Mutating a nanobody against SsgA

The surface this nanobody covers on SsgA, a sporulation protein from Amycolatopsis, is made of short stretches of helix and the loops beside them. It mixes hydrophobic side chains with charged ones, most of them acidic. Nothing here was tested in an assay: the structures and all effects on binding are a model's predictions.

Target sequence: MSEYVLPPSGPGGGAGYSTCSHPMDFAVLCVVNGRAEVRGHFSYDSRDPYTVRAFFAQGEDDFVEWVFGRDLLADGLLRPAGHGDIRIRPSSDDHALIVIELTSPFGTAVLAAPRQALEEFLACAAEIVPFGEEHRLLDWDSELERLLAGER

Starting nanobody: QVQLVESGGGLVQAGGSLRLSCAASRRLSDLSTVAWFRQAPGKEREFVAKINIAISYTTYGDSVKGRFTISRDNAEYLVYLQMDSLKPEDTAVYYCAASRSYSSGDRPEDYDYWGQGTQVTVSS

Folding the sequences together gives this model.
């Protein structure tokens, strides 16, 4: 039986890259079963600067990973955002909550995340790569590496 | 469509302060980024400061860090630029700019909406 261990909040990384993580509890919005919480975290890695990763613990199982745009998450803090499998919006009932809808072949999960935790996570990520500067890390470094590799 | 109107410009002595305001015709939550740029005579527009609306994250140009502060009002229609410790080099027309694009950076072409500008003159 595997045991899910949440990474600590805040920055991390290795040589030539930086990461941010932020643990949080998600409320499952379920009328019949009462309130259930899912443990998880968000992660950002400067090597993939346009995306964020959300990880949700599954009871006796490992975690489930969802990958989507950093801008989609940020927009969802302001207004309904996304289409298809991932939709994010402010809660109409509680300003402190952000609703995340995740659609899979098994149906749609509706989760509520703490706004403050998402804001802290995005602020950490923005310190690594400011919004609007993502292209500098991918295009410049990748282009140079391709050119240098071609010379070798 | 979003209209932006700057105010608060004027003449000030070196070492003084001014606060610029940018009034938006729409709620700030309809935007993704609001920024200030400036243009001195004969120069290109220079990035001054920006605020990401979703998380109120602020970024500053190197020449103004520690002296200028970008902020927003509680009513969600105004963005401010507090300019302290002003220098003659800060003399320029200051422009408010805004974008609905999530990836708006420090280049003028990243922004869709622009105000008419307000003149700031710092005397030595």

Residues are numbered sequentially along each chain, with no antibody numbering scheme. All mutations are in the nanobody, within its binding loops CDR1, CDR2 and CDR3. Each mutant is made from and compared with the parent, meaning the best design so far.

1. Is A54M/Y102R predicted to bind better than the parent, worse, or the same? Far worse. In the parent, Ala54 in CDR2 rests against the target's Ala74 and Leu78, and Tyr102 in CDR3 against its Asp71 and Asp75. The mutant has no reliable placement on SsgA. Arginine might seem suited to those aspartates and methionine may crowd the helix, but their effects cannot be separated.

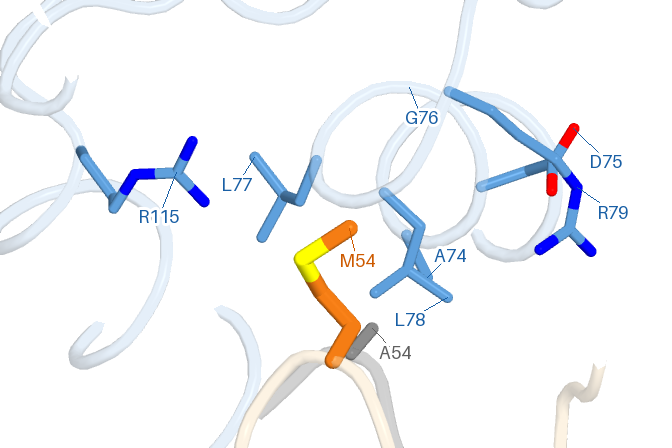
A54M overlaid on the parent's pose near target Ala74, Leu77 and Leu78, with the old side chain gray, the new one orange and target residues blue. Only one of the repeated predictions is pictured each time, with dashes for its possible hydrogen bonds; the text follows the consensus of the predictions, so the two can differ.

2. True or false: L31F/S32G weakens predicted binding. True, and greatly. In the parent's CDR1, Leu31 only grazes the target's Leu78 and Arg79, while Ser32 hydrogen-bonds to that arginine. The mutant adds a ring, removes a hydroxyl and cannot be placed with confidence. Either change could be responsible.

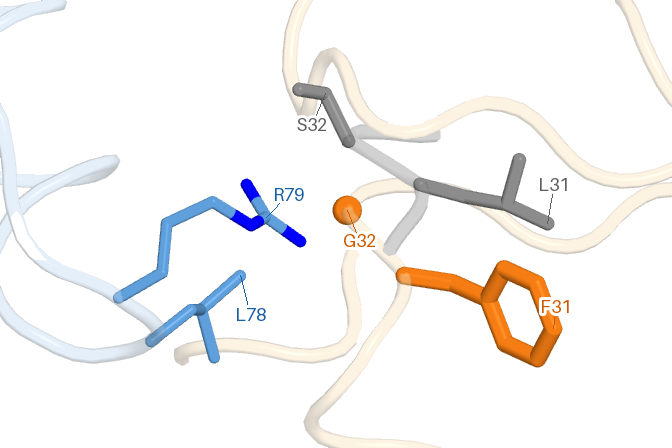
L31F/S32G beside target Leu78 and Arg79.

3. Does L31I tend to improve or spoil modelled binding? It spoils it badly, leaving no dependable pose. Leu31's faint contact with the target does not explain this. Isoleucine is just as large but branches nearer the backbone, so perhaps leucine's exact shape supports CDR1.

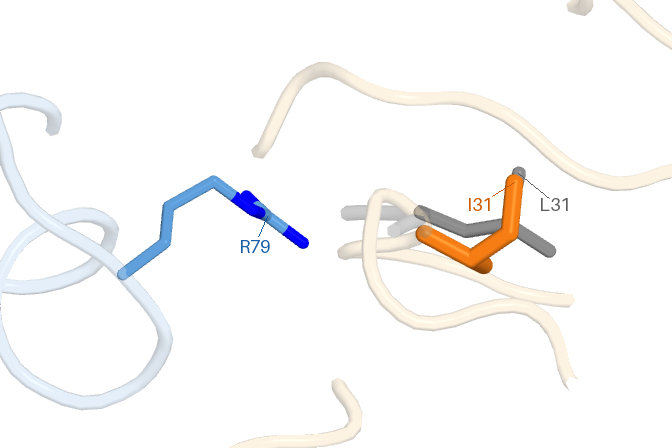
L31I near target Arg79.

4. Should we expect I53Y/Y102F to bind better, worse, or the same? Worse. The parent's Ile53 in CDR2 lies against the target's Leu78, a natural hydrophobic pairing, and Tyr102 lies against target Asp71 and Asp75. With one side chain enlarged and the other stripped of its hydroxyl, the model finds no convincing complex. The pair alone cannot tell us which mutation costs more.

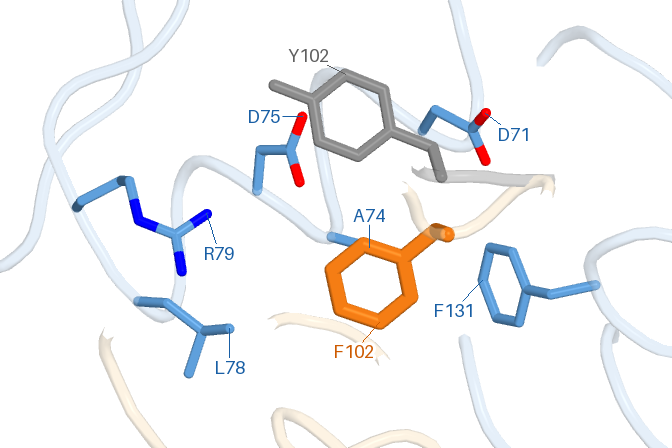
Y102F among target Asp71, Ala74, Asp75, Leu78 and Phe131.

5. True or false: N52R/S103H makes a weaker predicted binder. True, much weaker. Asn52 in CDR2 sits against the target's Phe131, and Ser103 in CDR3 brushes its Asp71 and Gly132. Both replacements are larger, and the mutant's position is uncertain. Crowding is plausible at either site.

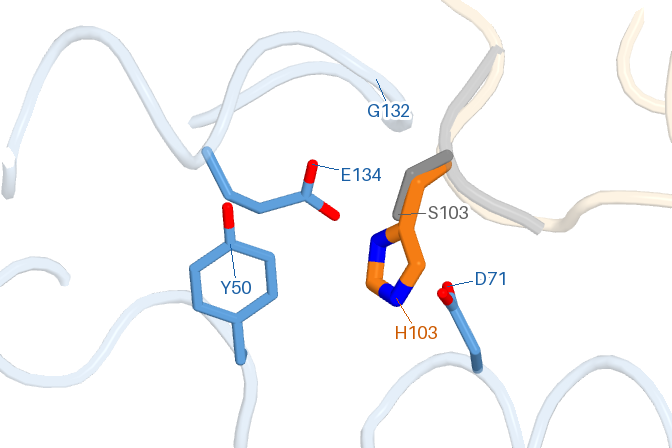
S103H overlaid on the parent's pose near target Asp71 and Gly132.

6. Does S104G/D106T help or harm predicted binding? It helps, and this mutant becomes the parent. In CDR3, Gly104 skims the target's Phe131 and Gly132 just as Ser104 did. Asp106 held a negative charge close to the target's Glu133, whereas neutral Thr106 touches it only lightly. Less repulsion may contribute, as may glycine's backbone freedom, but the gain belongs to the pair.

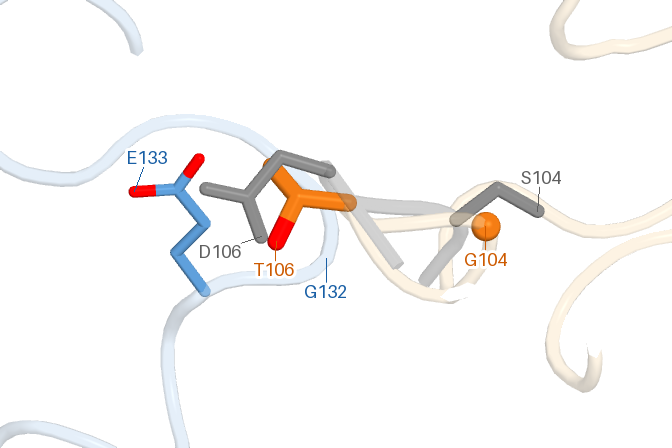
S104G/D106T beside target Gly132 and Glu133.

7. Is R107Y computed to be better, worse, or the same? Better, so it is carried forward. Arg107 in CDR3 had no lasting contact with SsgA, while Tyr107 settles against the target's His135. Contact between the rings probably adds useful surface, and the mutant gains even though its Ser32 loses the hydrogen bond to target Arg79.

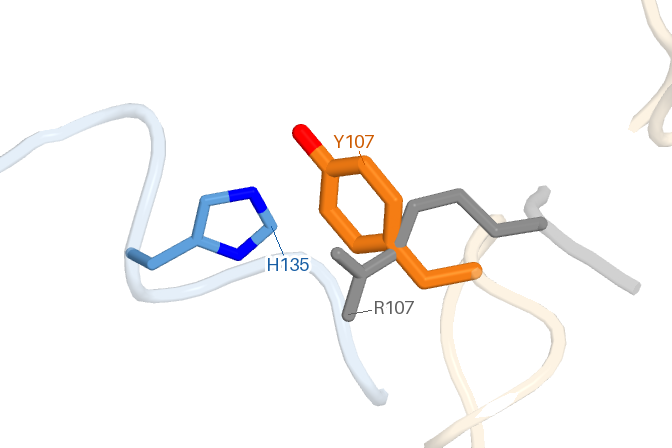
R107Y next to target His135.

8. True or false: S32Y lowers predicted affinity. True, by a wide margin. In this parent, Ser32 makes only glancing contact with the target's Asp75 and Arg79. Tyrosine keeps a hydroxyl but carries it on a large ring, and no trustworthy pose results. Given the earlier glycine mutant, the site may need a side chain that is both small and polar.

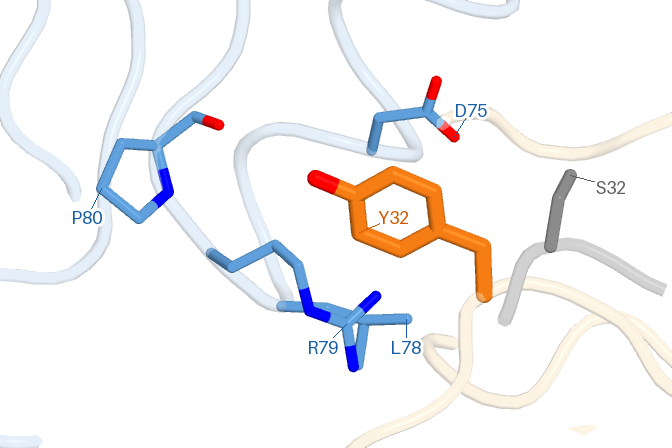
S32Y near target Asp75, Leu78 and Arg79.

9. Does A54F tend to improve or spoil modelled binding? It spoils it severely. Ala54's methyl group fits against the target's Ala74 and Leu78, and with phenylalanine the model cannot settle on a complex. The patch is hydrophobic but apparently shallow, which would also fit the earlier methionine mutant.

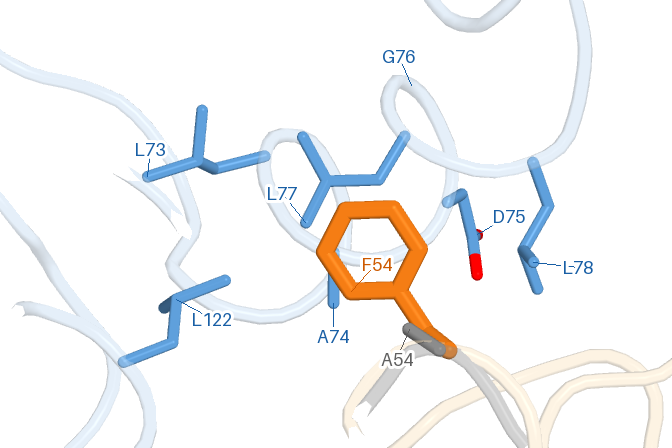
A54F overlaid on the parent's pose near target Ala74, Leu77, Leu78 and Leu122.

10. Is L31P expected to bind better, worse, or the same? Far worse, with no secure placement. In this parent, Leu31's backbone hydrogen-bonds to the target's Arg79. Proline restricts the backbone and could disturb that bond, though the isoleucine result suggests that simply losing leucine's shape may be enough.

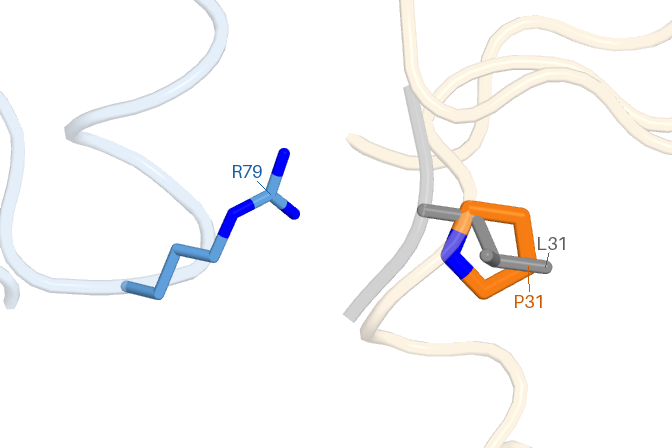
L31P beside target Arg79.

11. True or false: K50Q weakens computed binding. True, sharply. Lys50 in CDR2 forms a salt bridge with the target's Glu133 and a hydrogen bond to the backbone of its Phe131. Shorter, neutral Gln50 keeps neither and merely grazes Phe131. Other contacts shift: the binder's Ser32 regains target Arg79, for example, while Tyr107 leaves target His135. The lysine's charge and reach probably anchor this side of the interface.

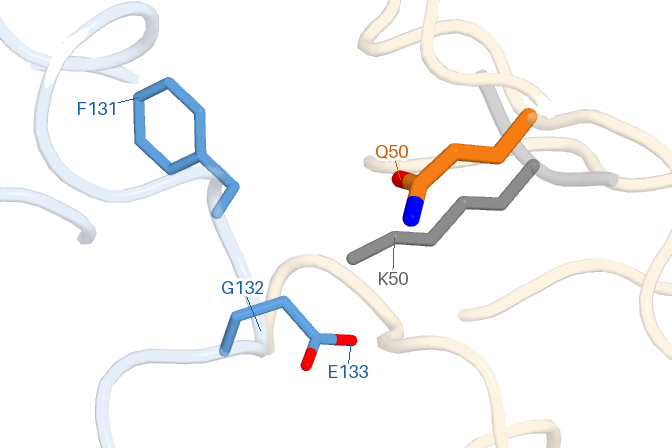
K50Q facing target Phe131, Gly132 and Glu133.

12. Does S32H/S103I help or harm predicted binding? It harms it greatly. Ser32 lightly touches the target's Asp75 and Arg79. Ser103 now hydrogen-bonds to target Asp71 through both backbone and side chain, and lies against target Phe131. The mutant lacks a reliable pose. Isoleucine has no hydroxyl to offer and histidine adds bulk, so either could be the cause.

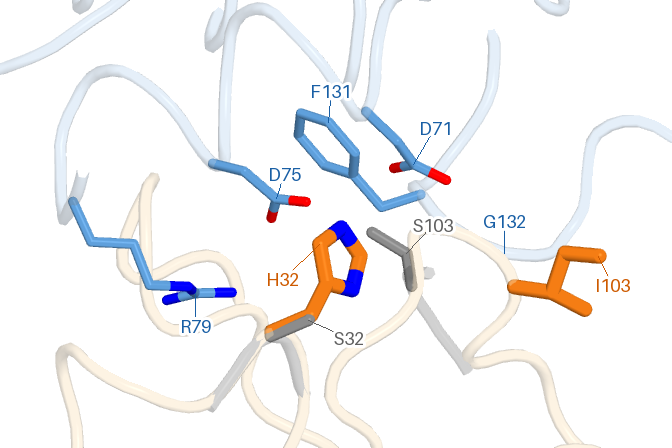
S32H/S103I overlaid on the parent's pose near target Asp71, Asp75, Arg79 and Phe131.

13. Is S29Q predicted to be better, worse, or the same? About the same, so the parent stays. Like Ser29, Gln29 in CDR1 rests on the target's Leu78 and hydrogen-bonds to its Arg79 through the backbone. A backbone bond needs no particular side chain, which may explain the tolerance.

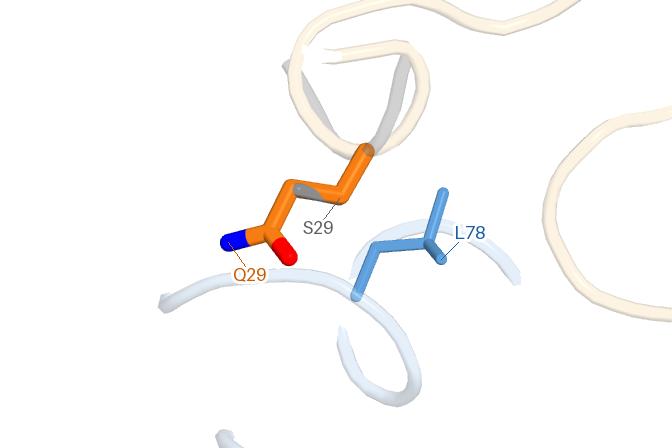
S29Q against target Leu78.

14. True or false: L31G makes a weaker modelled binder. True, far weaker. Glycine could in principle keep Leu31's backbone bond to the target's Arg79, yet no confident complex emerges. Larger, smaller and differently shaped replacements have all fared badly, suggesting that leucine holds CDR1 in shape.

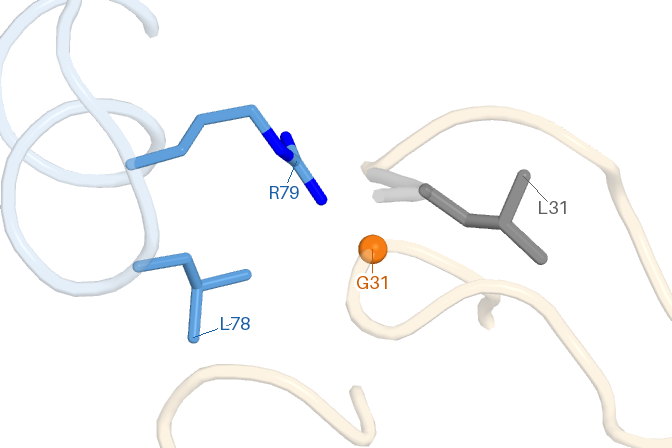
L31G near target Leu78 and Arg79.

15. Does D30E tend to improve or spoil predicted binding? It seems to do neither, and the parent is kept. Asp30 and Glu30 in CDR1 carry the same charge, and each has only marginal contact with the target's Arg79. Elsewhere, the binder's Thr106 loses a hydrogen bond to target Arg136 without evident cost.

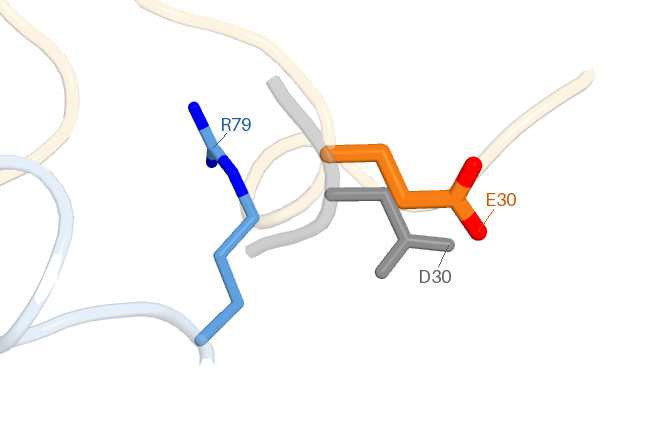
D30E near target Arg79.

16. Should we expect G104S to bind better, worse, or the same? Far worse. The restored serine skims the target's Phe131 and Gly132 as glycine does, but contacts change elsewhere. The binder's Lys50 loses its salt bridge to target Glu133, and Ile55 leaves target Phe131. Renewed contacts from the binder's Ser32 and Tyr102 do not compensate. Glycine may permit a CDR3 shape that seats the whole nanobody better.

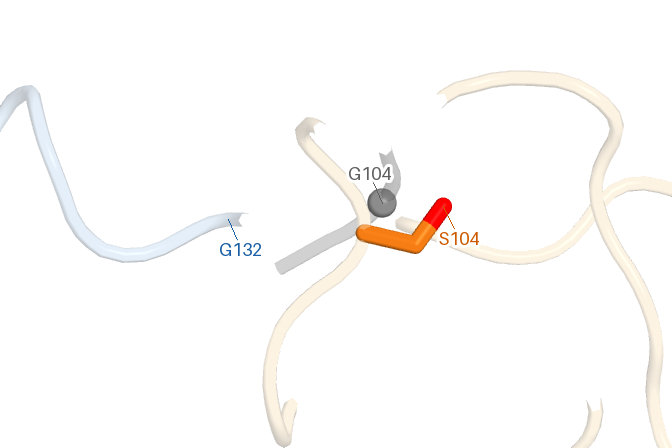
G104S beside target Gly132.

17. True or false: Y102F alone weakens predicted binding. False, it becomes much stronger, and this mutant is the new parent. Tyr102 had only a slight contact with the target's Asp71. Phe102 nestles among target Ala74, Asp75, Leu78 and Phe131, and forms a backbone-to-backbone hydrogen bond with target Gly132. The binder's Ser32 regains target Arg79 and Ala54 reaches target Leu77, while Asn52 and Ile55 leave target Phe131. Without its hydroxyl, the ring probably enters this largely hydrophobic site more easily. The earlier loss with I53Y/Y102F may therefore reflect Tyr53 or the different parent.

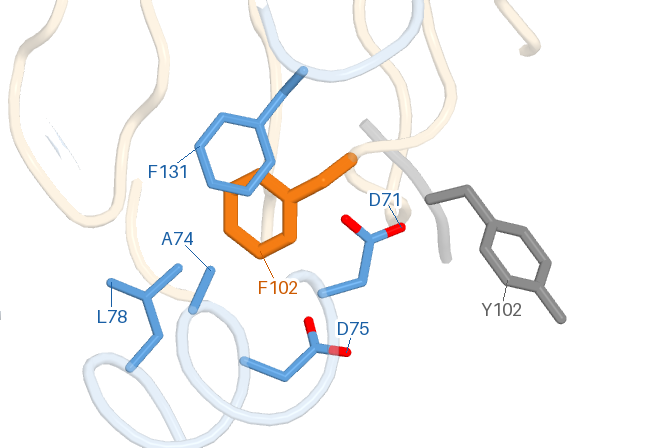
Y102F among target Ala74, Asp75, Leu78 and Phe131, with the old binder overlaid on the new pose.

18. Does G104E help or harm computed binding? It harms it badly. Glu104, like glycine, has little contact with the target's Phe131 and Gly132, but the binder's Lys50 loses its salt bridge to target Glu133 and Thr106 its bond to target Arg136. Charge repulsion may add to the damage. Since neutral serine also breaks the salt bridge, the likelier common cause is having a side chain here at all.

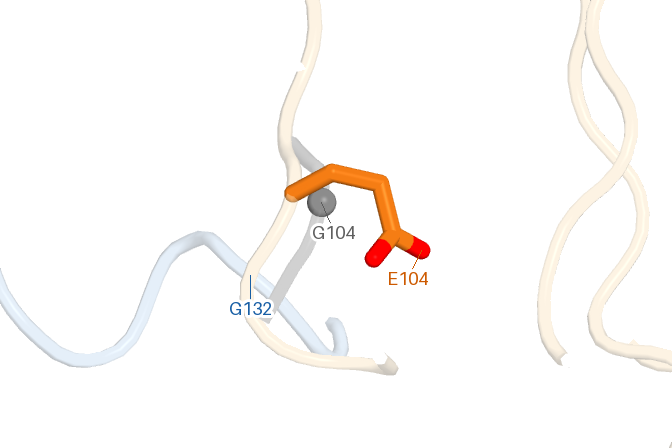
G104E beside target Gly132.

The best design overall is mutant 17, which carries Y102F/S104G/D106T/R107Y. It has a confidently modelled interface and is predicted to bind far better than the starting nanobody.

Final nanobody: QVQLVESGGGLVQAGGSLRLSCAASRRLSDLSTVAWFRQAPGKEREFVAKINIAISYTTYGDSVKGRFTISRDNAEYLVYLQMDSLKPEDTAVYYCAASRSFSGGTYPEDYDYWGQGTQVTVSS

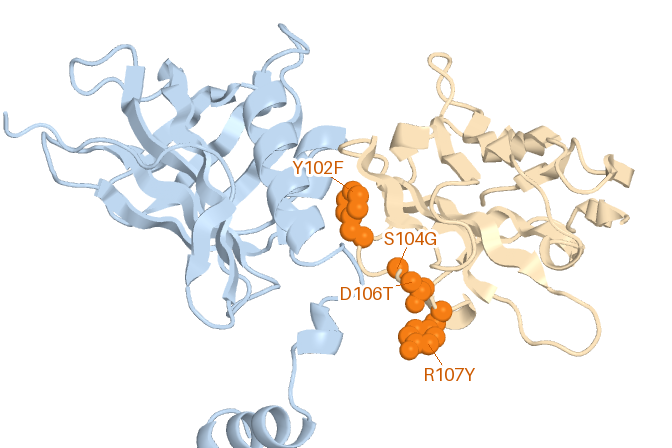
The final complex, with SsgA pale blue, the nanobody pale orange and side chains that differ from the start as orange spheres.

What does SsgA want from a binder? Around its Ala74, Leu78 and Phe131, the predictions favor a plain aromatic ring at binder position 102, with Ile53 and a small Ala54 alongside. At the target's Phe131–Glu133 loop they favor a long, positive Lys50, together with glycine at 104 and neutral Thr106. Tyrosine at 107 is preferred to arginine, though its contact with target His135 is not among the main ones in the final model.

The target's Arg79 is held by the binder's backbone at 29 and 31 and by a small, polar Ser32. On the helix from target Glu119 to Glu127, the binder's Ile55 and Tyr57 supply packing and a hydrogen bond to Glu127, although neither was varied.

Binder positions 29 and 30 tolerate the polar swaps tried. The predictions argue against adding bulk at 32 or 54, replacing Leu31, removing the charge at 50 or giving 104 a side chain, and possibly against an acidic residue close to the target's Glu133.